The target is the 20 kDa chaperonin, chloroplastic, from Carpediemonas membranifera.

Target sequence: MPLTTVAGLKPLFNNVLLKKIVESRKVGGVILPDTARTPLQQATVIAAGPGSYNQAGQLIATSVKEDDKVLFSDFAGHKLSVMGDEYIMVRDSDIIAKLP

Starting minibinder: SDREEFMRAAEEAGSVDEFVRLVNEVLERVEARYLARYKSGRISQDEFGRRMMAIQARAFAEFDRRLRARQ

Predicted complex (target, then binder):
Amino acid sequence: MPLTTVAGLKPLFNNVLLKKIVESRKVGGVILPDTARTPLQQATVIAAGPGSYNQAGQLIATSVKEDDKVLFSDFAGHKLSVMGDEYIMVRDSDIIAKLP
Amino acid sequence: SDREEFMRAAEEAGSVDEFVRLVNEVLERVEARYLARYKSGRISQDEFGRRMMAIQARAFAEFDRRLRARQ
């Protein structure tokens, strides 16, 4: 119930609400590129806003949707806490890749 | 103000579902106002994004406070 309620507060603009995935082991033994400069994190998309606008005023839709798994840079993310659970809100541009 | 409008909606809600609905309505109105400012050139896209992040963070903070108060 609380998780679905959190997803119900829709992000605005190209903001994306993420929940970090806590792994107890390496992901497939693969070293993620260049983590020394920007730590890459895995997360599940909880909710995604409609998008940003280009210089012509056209909507550029957010590239991810609910339940997508993503790699993101949490350097500029905004940390949120709801009922002791931690979430991070980022812009769509901070998402590096969708994961299978 | 945007904050006062938000708090009024939050106080009016009698359930978690009502809070989400009423707050989303306020957030949509605020976004529409900032979108108009962006389209008219009064704010940049970066300013638009920063303002949307700020009001969204406030919404989650109030949501957390109300959930904790209802425990």

All structures here are computer models, and every effect on binding is predicted from them rather than measured.

The first round makes E25A+F48Y+Q56I in the starting design, our initial template. Binder E25 has no steady contact, F48 rests against the target's F13 and Y53, and Q56 touches target P11 and M89 while hydrogen bonding to the L12 backbone. Predicted affinity is about the same, so the template stays. Y48 and I56 only graze the target, but new contacts elsewhere may compensate.

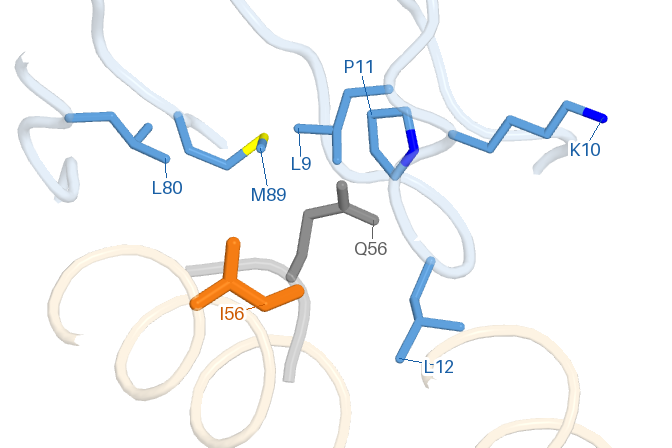
Q56I near target P11, L12, L80 and M89, with the old side chain gray, the new one orange and target residues blue. Here and below, any dashes link polar atoms that lie close in one sampled model; the discussion ignores those that don't recur across predictions.

Next comes Y38S+F63L. Binder Y38 lies against target Y53 and hydrogen bonds to the backbone there and at N54, while F63 touches target T5, V6, L9 and V82. The ranking holds level. S38 loses its hold on the target and L63 keeps all its partners but V82, suggesting that neither aromatic ring is essential.

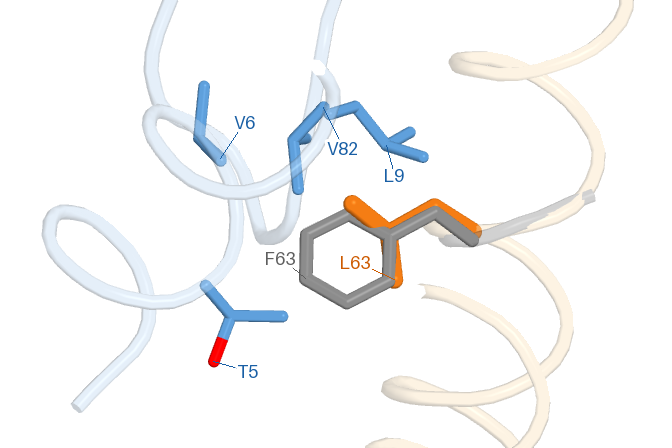
F63L with target T5, V6, L9 and V82.

Q56D+L67Y replaces the glutamine bonded to target L12 and a leucine touching target M83. Computed binding drops sharply. The variant has no reliable modelled placement, so contacts cannot tell us which replacement is responsible.

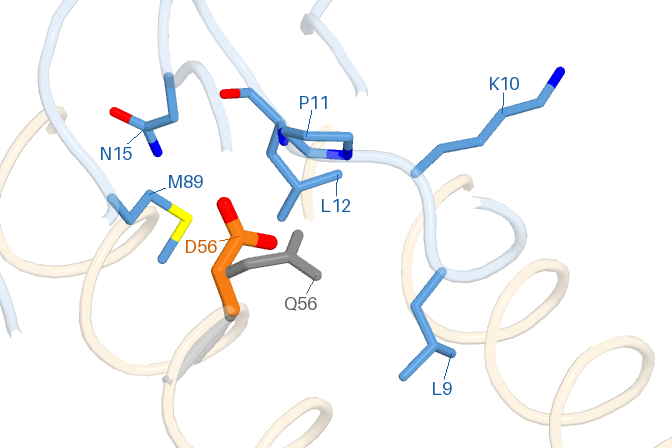
Q56D laid onto the template's pose, near target P11, L12, N15 and M89.

Y38Q+Q45V+D64L alters both ends of the interface. Binder Y38 and Q45 both hydrogen bond to the target's Y53 backbone, and D64 touches target V82 and bonds to the M83 backbone. This design comes out far behind in the prediction, and its position on the target is uncertain. Valine and leucine side chains cannot hydrogen bond, so losing several polar anchors together is a plausible cause.

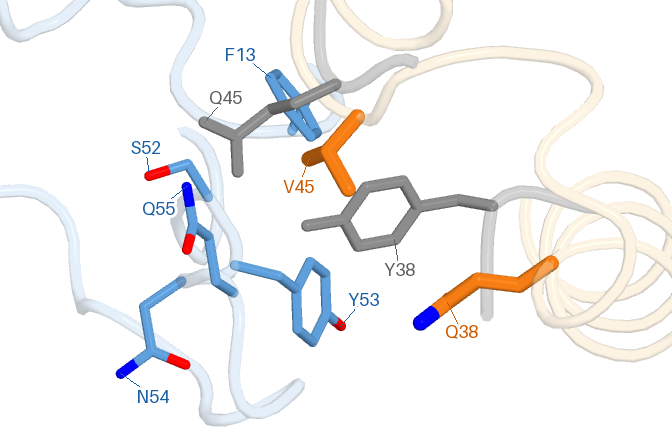
Q45V and Y38Q laid onto the template's pose, near target F13, Y53 and N54.

In L27I+F48L+R68K, the outgoing leucine touches target L12, the phenylalanine meets F13 and Y53, and the arginine brushes M83 and G84. The variant ranks lower. L48 no longer reaches Y53, and the binder loses its contact from V23 to target L9 and its hydrogen bonds to the K10 and F13 backbone. These small losses may add up.

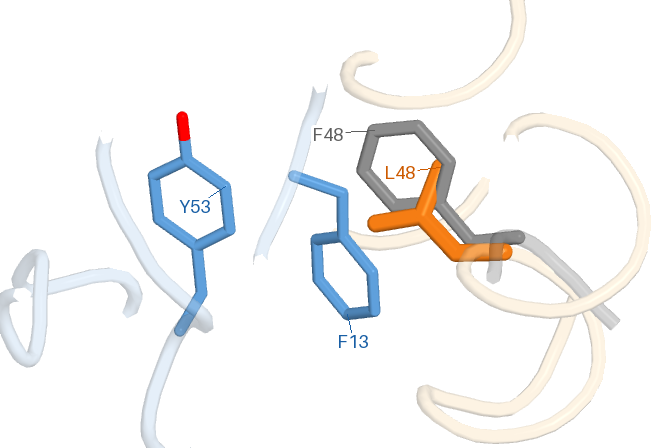
F48L with target F13 and Y53.

E31P+R50I follows. Binder E31 sits against target L12 and bonds to the F13 backbone, while R50 only skims target R91. Predicted affinity is much lower, and the model finds no dependable arrangement. Proline in the middle of the binder's second helix may disrupt it, though R50I could contribute.

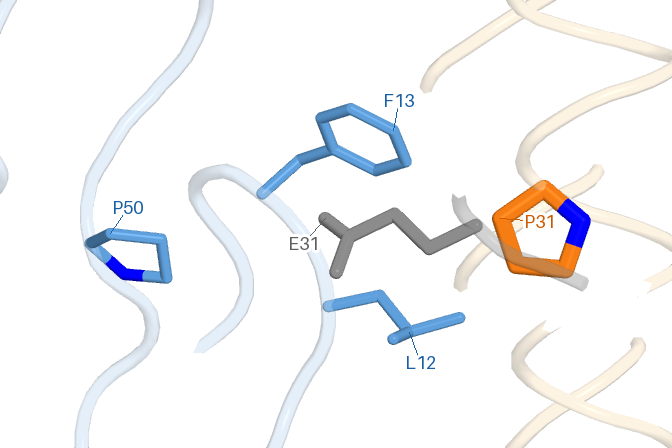
E31P near target L12, F13 and P50.

Q45P+Q56I removes two glutamines that hydrogen bond to the target backbone, at Y53 and L12 respectively. The score is little changed. P45 nestles against target F13 and Y53, I56 grazes L80, and the binder shifts, with its D17 gaining a hydrogen bond to target T5. This proline sits near the start of the third helix, where proline is generally easier to accommodate.

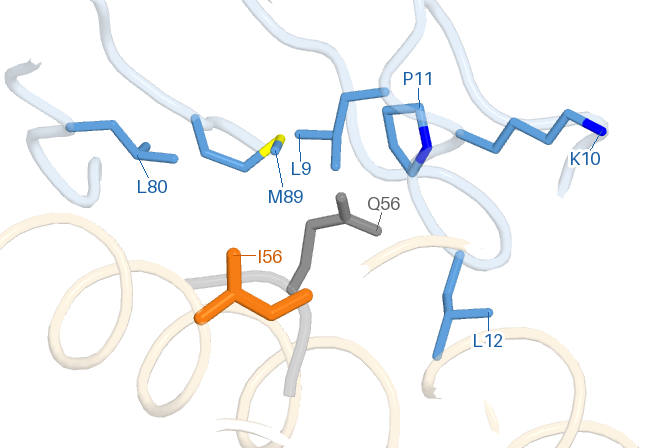
Q56I near target P11, L12, L80 and M89.

With Q45N+R68Y, the residues replaced are the glutamine touching target F13 and Y53 and the arginine at the fringe of target M83. Computed binding goes down. N45 preserves the bond to Y53, but Y68 has no steady partner, and binder F48 and M52 lose contact with target Y53 and F13 respectively. Other contacts appear, leaving the cause unclear.

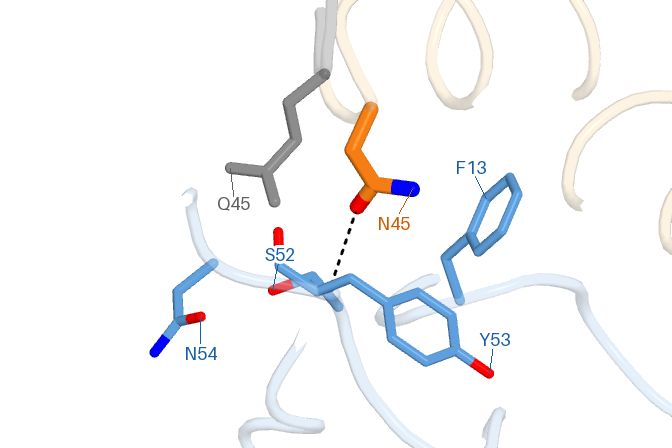
Q45N with target F13, S52 and Y53.

E31R+R68Q reverses the charge beside target L12 and F13 and neutralizes the one near target M83. The result is inferior by the score. R31 trades the glutamate's contacts for a hydrogen bond to target Y53, Q68 only brushes M83, and binder V23 lets go of target L9. The new bond may not repay the lost packing.

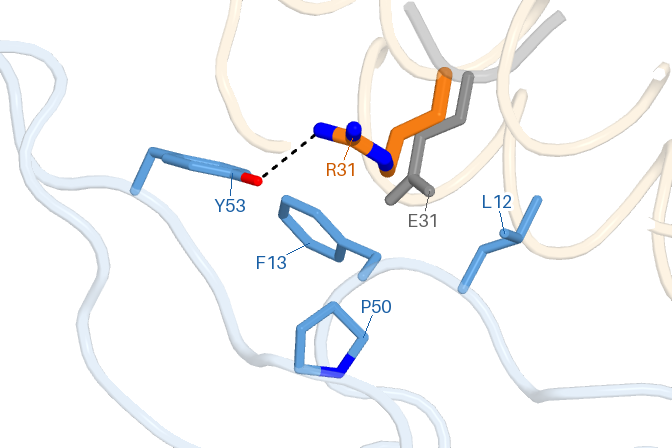
E31R with target L12, F13 and Y53.

L35W+Q56W puts tryptophans in place of the leucine against target Y53 and the glutamine against target P11, L12 and M89. It ranks below the template. W35 still meets Y53, and W56 spreads across target L9, K10, P11, L17, L80 and M89. Yet the bond to L12 disappears, and binder Y38 loses Y53. The added bulk may unsettle the fit despite touching more residues.

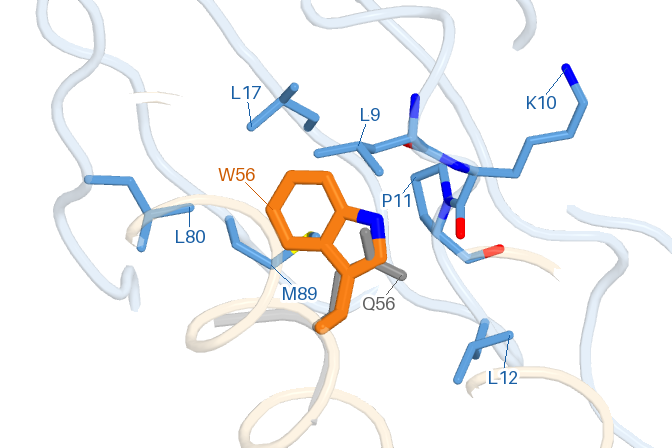
Q56W with target L9, K10, P11, L17, L80 and M89.

E31D+F63L shortens the acid beside target L12 and F13 and replaces the ring against target T5, V6, L9 and V82. The prediction puts it roughly even with the template. D31 keeps L12 but drops the bond to F13, and L63 again gives up only V82. Both contacts appear dispensable.

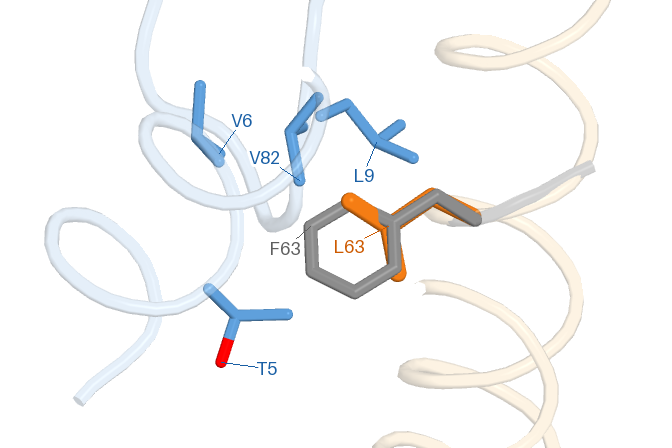
F63L with target T5, V6, L9 and V82.

M53F+F63L pairs that same replacement at 63 with one at a methionine touching target N15, H78, M89 and V90. Predicted affinity is higher, and this becomes the template. Binder F53 covers target H78, M89, V90 and R91, L63 meets V6, A7 and L9, and the binder's M52 backbone gains a hydrogen bond to target N15. Since both earlier F63L variants ranked level, M53F is the likelier source, perhaps because a rigid ring fits well against these target strands.

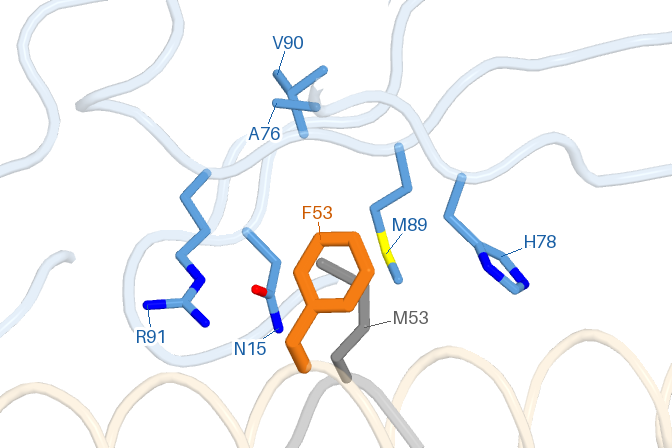
M53F with target N15, H78, M89, V90 and R91.

On this template comes E31L+F60V. Binder E31 now touches only target L12, and F60 contacts target L9, L80 and M89. The pair comes out behind in the prediction. L31 retains L12, but V60 reaches only M89, and binder Y38 loses contacts with target N54 and Q55. Valine may be too short for this hydrophobic patch, although its effect is not isolated.

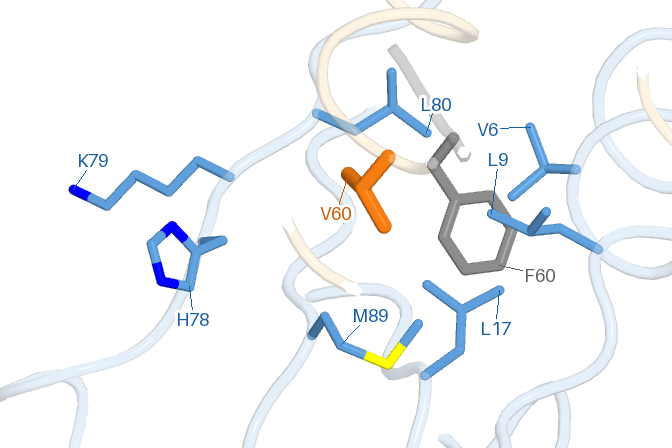
F60V near target L9, L80 and M89.

Q56D+A57L changes two neighbors. Binder Q56 bonds to the target's K10 and L12 backbone and touches P11, N15 and M89, while A57 touches only target H78. Computed binding rises steeply, and both replacements enter the template. D56 hydrogen bonds to target L12 and N15, L57 extends to M89, and the binder's G49 backbone gains a bond to target R91. A short hydrogen bond acceptor beside a larger hydrophobic residue seems to suit this site. Q56D's earlier poor showing may therefore reflect L67Y or the absence of F53 and L57.

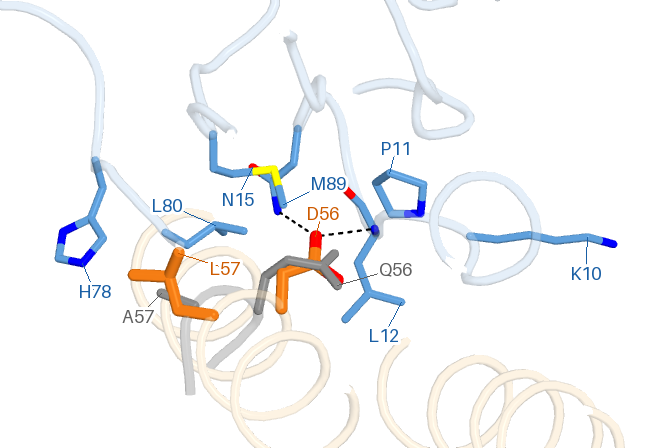
Q56D and A57L with target P11, L12, N15, H78 and M89.

The next round is L27K+K39R+F60I. Binder L27 touches target L12, K39 touches target G57, and F60 spans target V6, L9, L17, L80 and M89. The variant is superior by the score, and all three are carried forward. K27 keeps L12 and adds a hydrogen bond to the target's K10 backbone, while R39 bonds to the G57 backbone. I60 contacts only target L80, which binder L57 now also reaches. The new bonds and help from L57 may explain why a smaller residue at 60 is tolerated here.

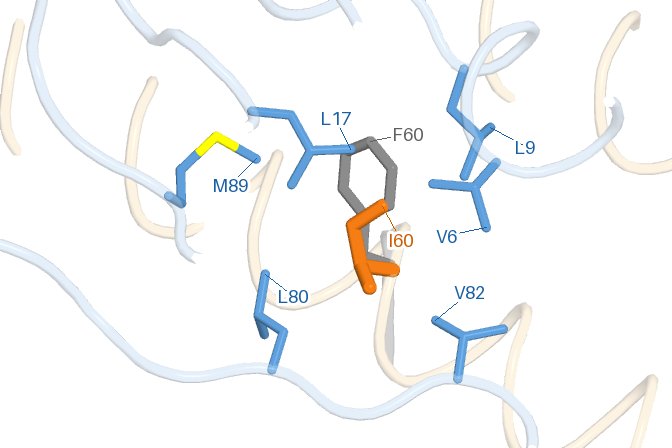
F60I near target L9, L17, L80 and M89.

R68W+Q71I changes the binder's tail, where R68 rests against target M83 and Q71 grazes it. Predicted affinity falls, so the template stays. Both new side chains contact M83, and the contacts offer no clear explanation for the decline.

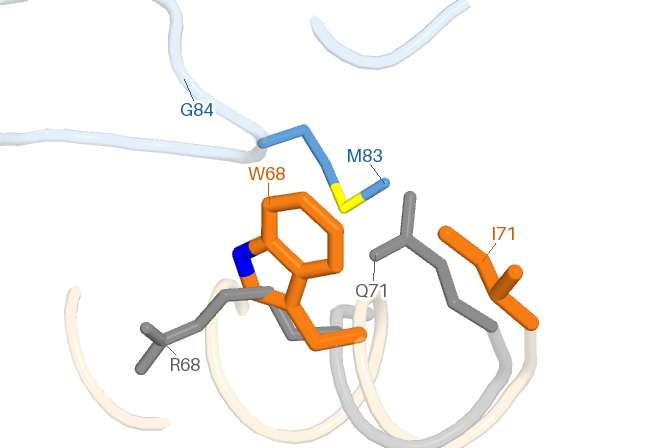
R68W and Q71I with target M83 and G84.

The best design overall carries L27K+K39R+M53F+Q56D+A57L+F60I+F63L. It ranks far above the start, with a confidently predicted interface.

Final sequence: SDREEFMRAAEEAGSVDEFVRLVNEVKERVEARYLARYRSGRISQDEFGRRMFAIDLRAIAELDRRLRARQ

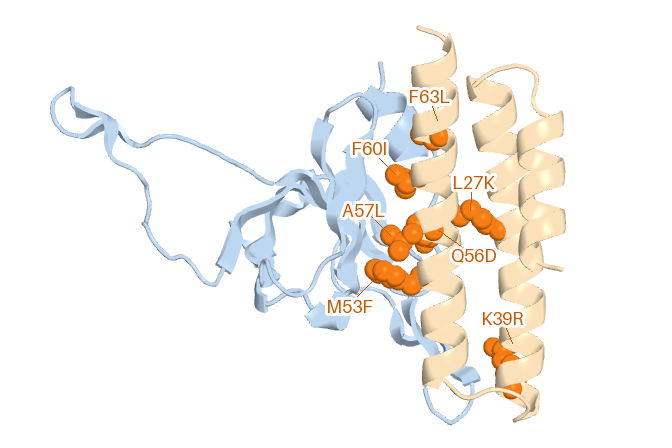
The final complex, with the target pale blue, the binder pale orange and side chains that differ from the start as orange spheres.

For this target, the predictions favor a hydrophobic center on the binder's third helix: phenylalanine at 53 and leucine at 57 against the target strands bearing H78, L80 and M89. Aspartate at 56 fits alongside them, bonding to target L12 and N15. Binder F48 and M52 cover the target's L12, F13 and Y53, while isoleucine suffices at 60 and leucine at 63.

Around that center, the predictions favor polar side chains that reach the target's backbone: binder N24 and K27 at target K10, R39 at G57, and D64 at M83. They argue against proline in mid-helix, tryptophans at 35 and 56 together, and stripping several polar anchors at once. Every variant that replaces R68 also ranks lower, so keeping it is the cautious choice. Because the replacements come in groups, these preferences are best supported in the combinations modelled.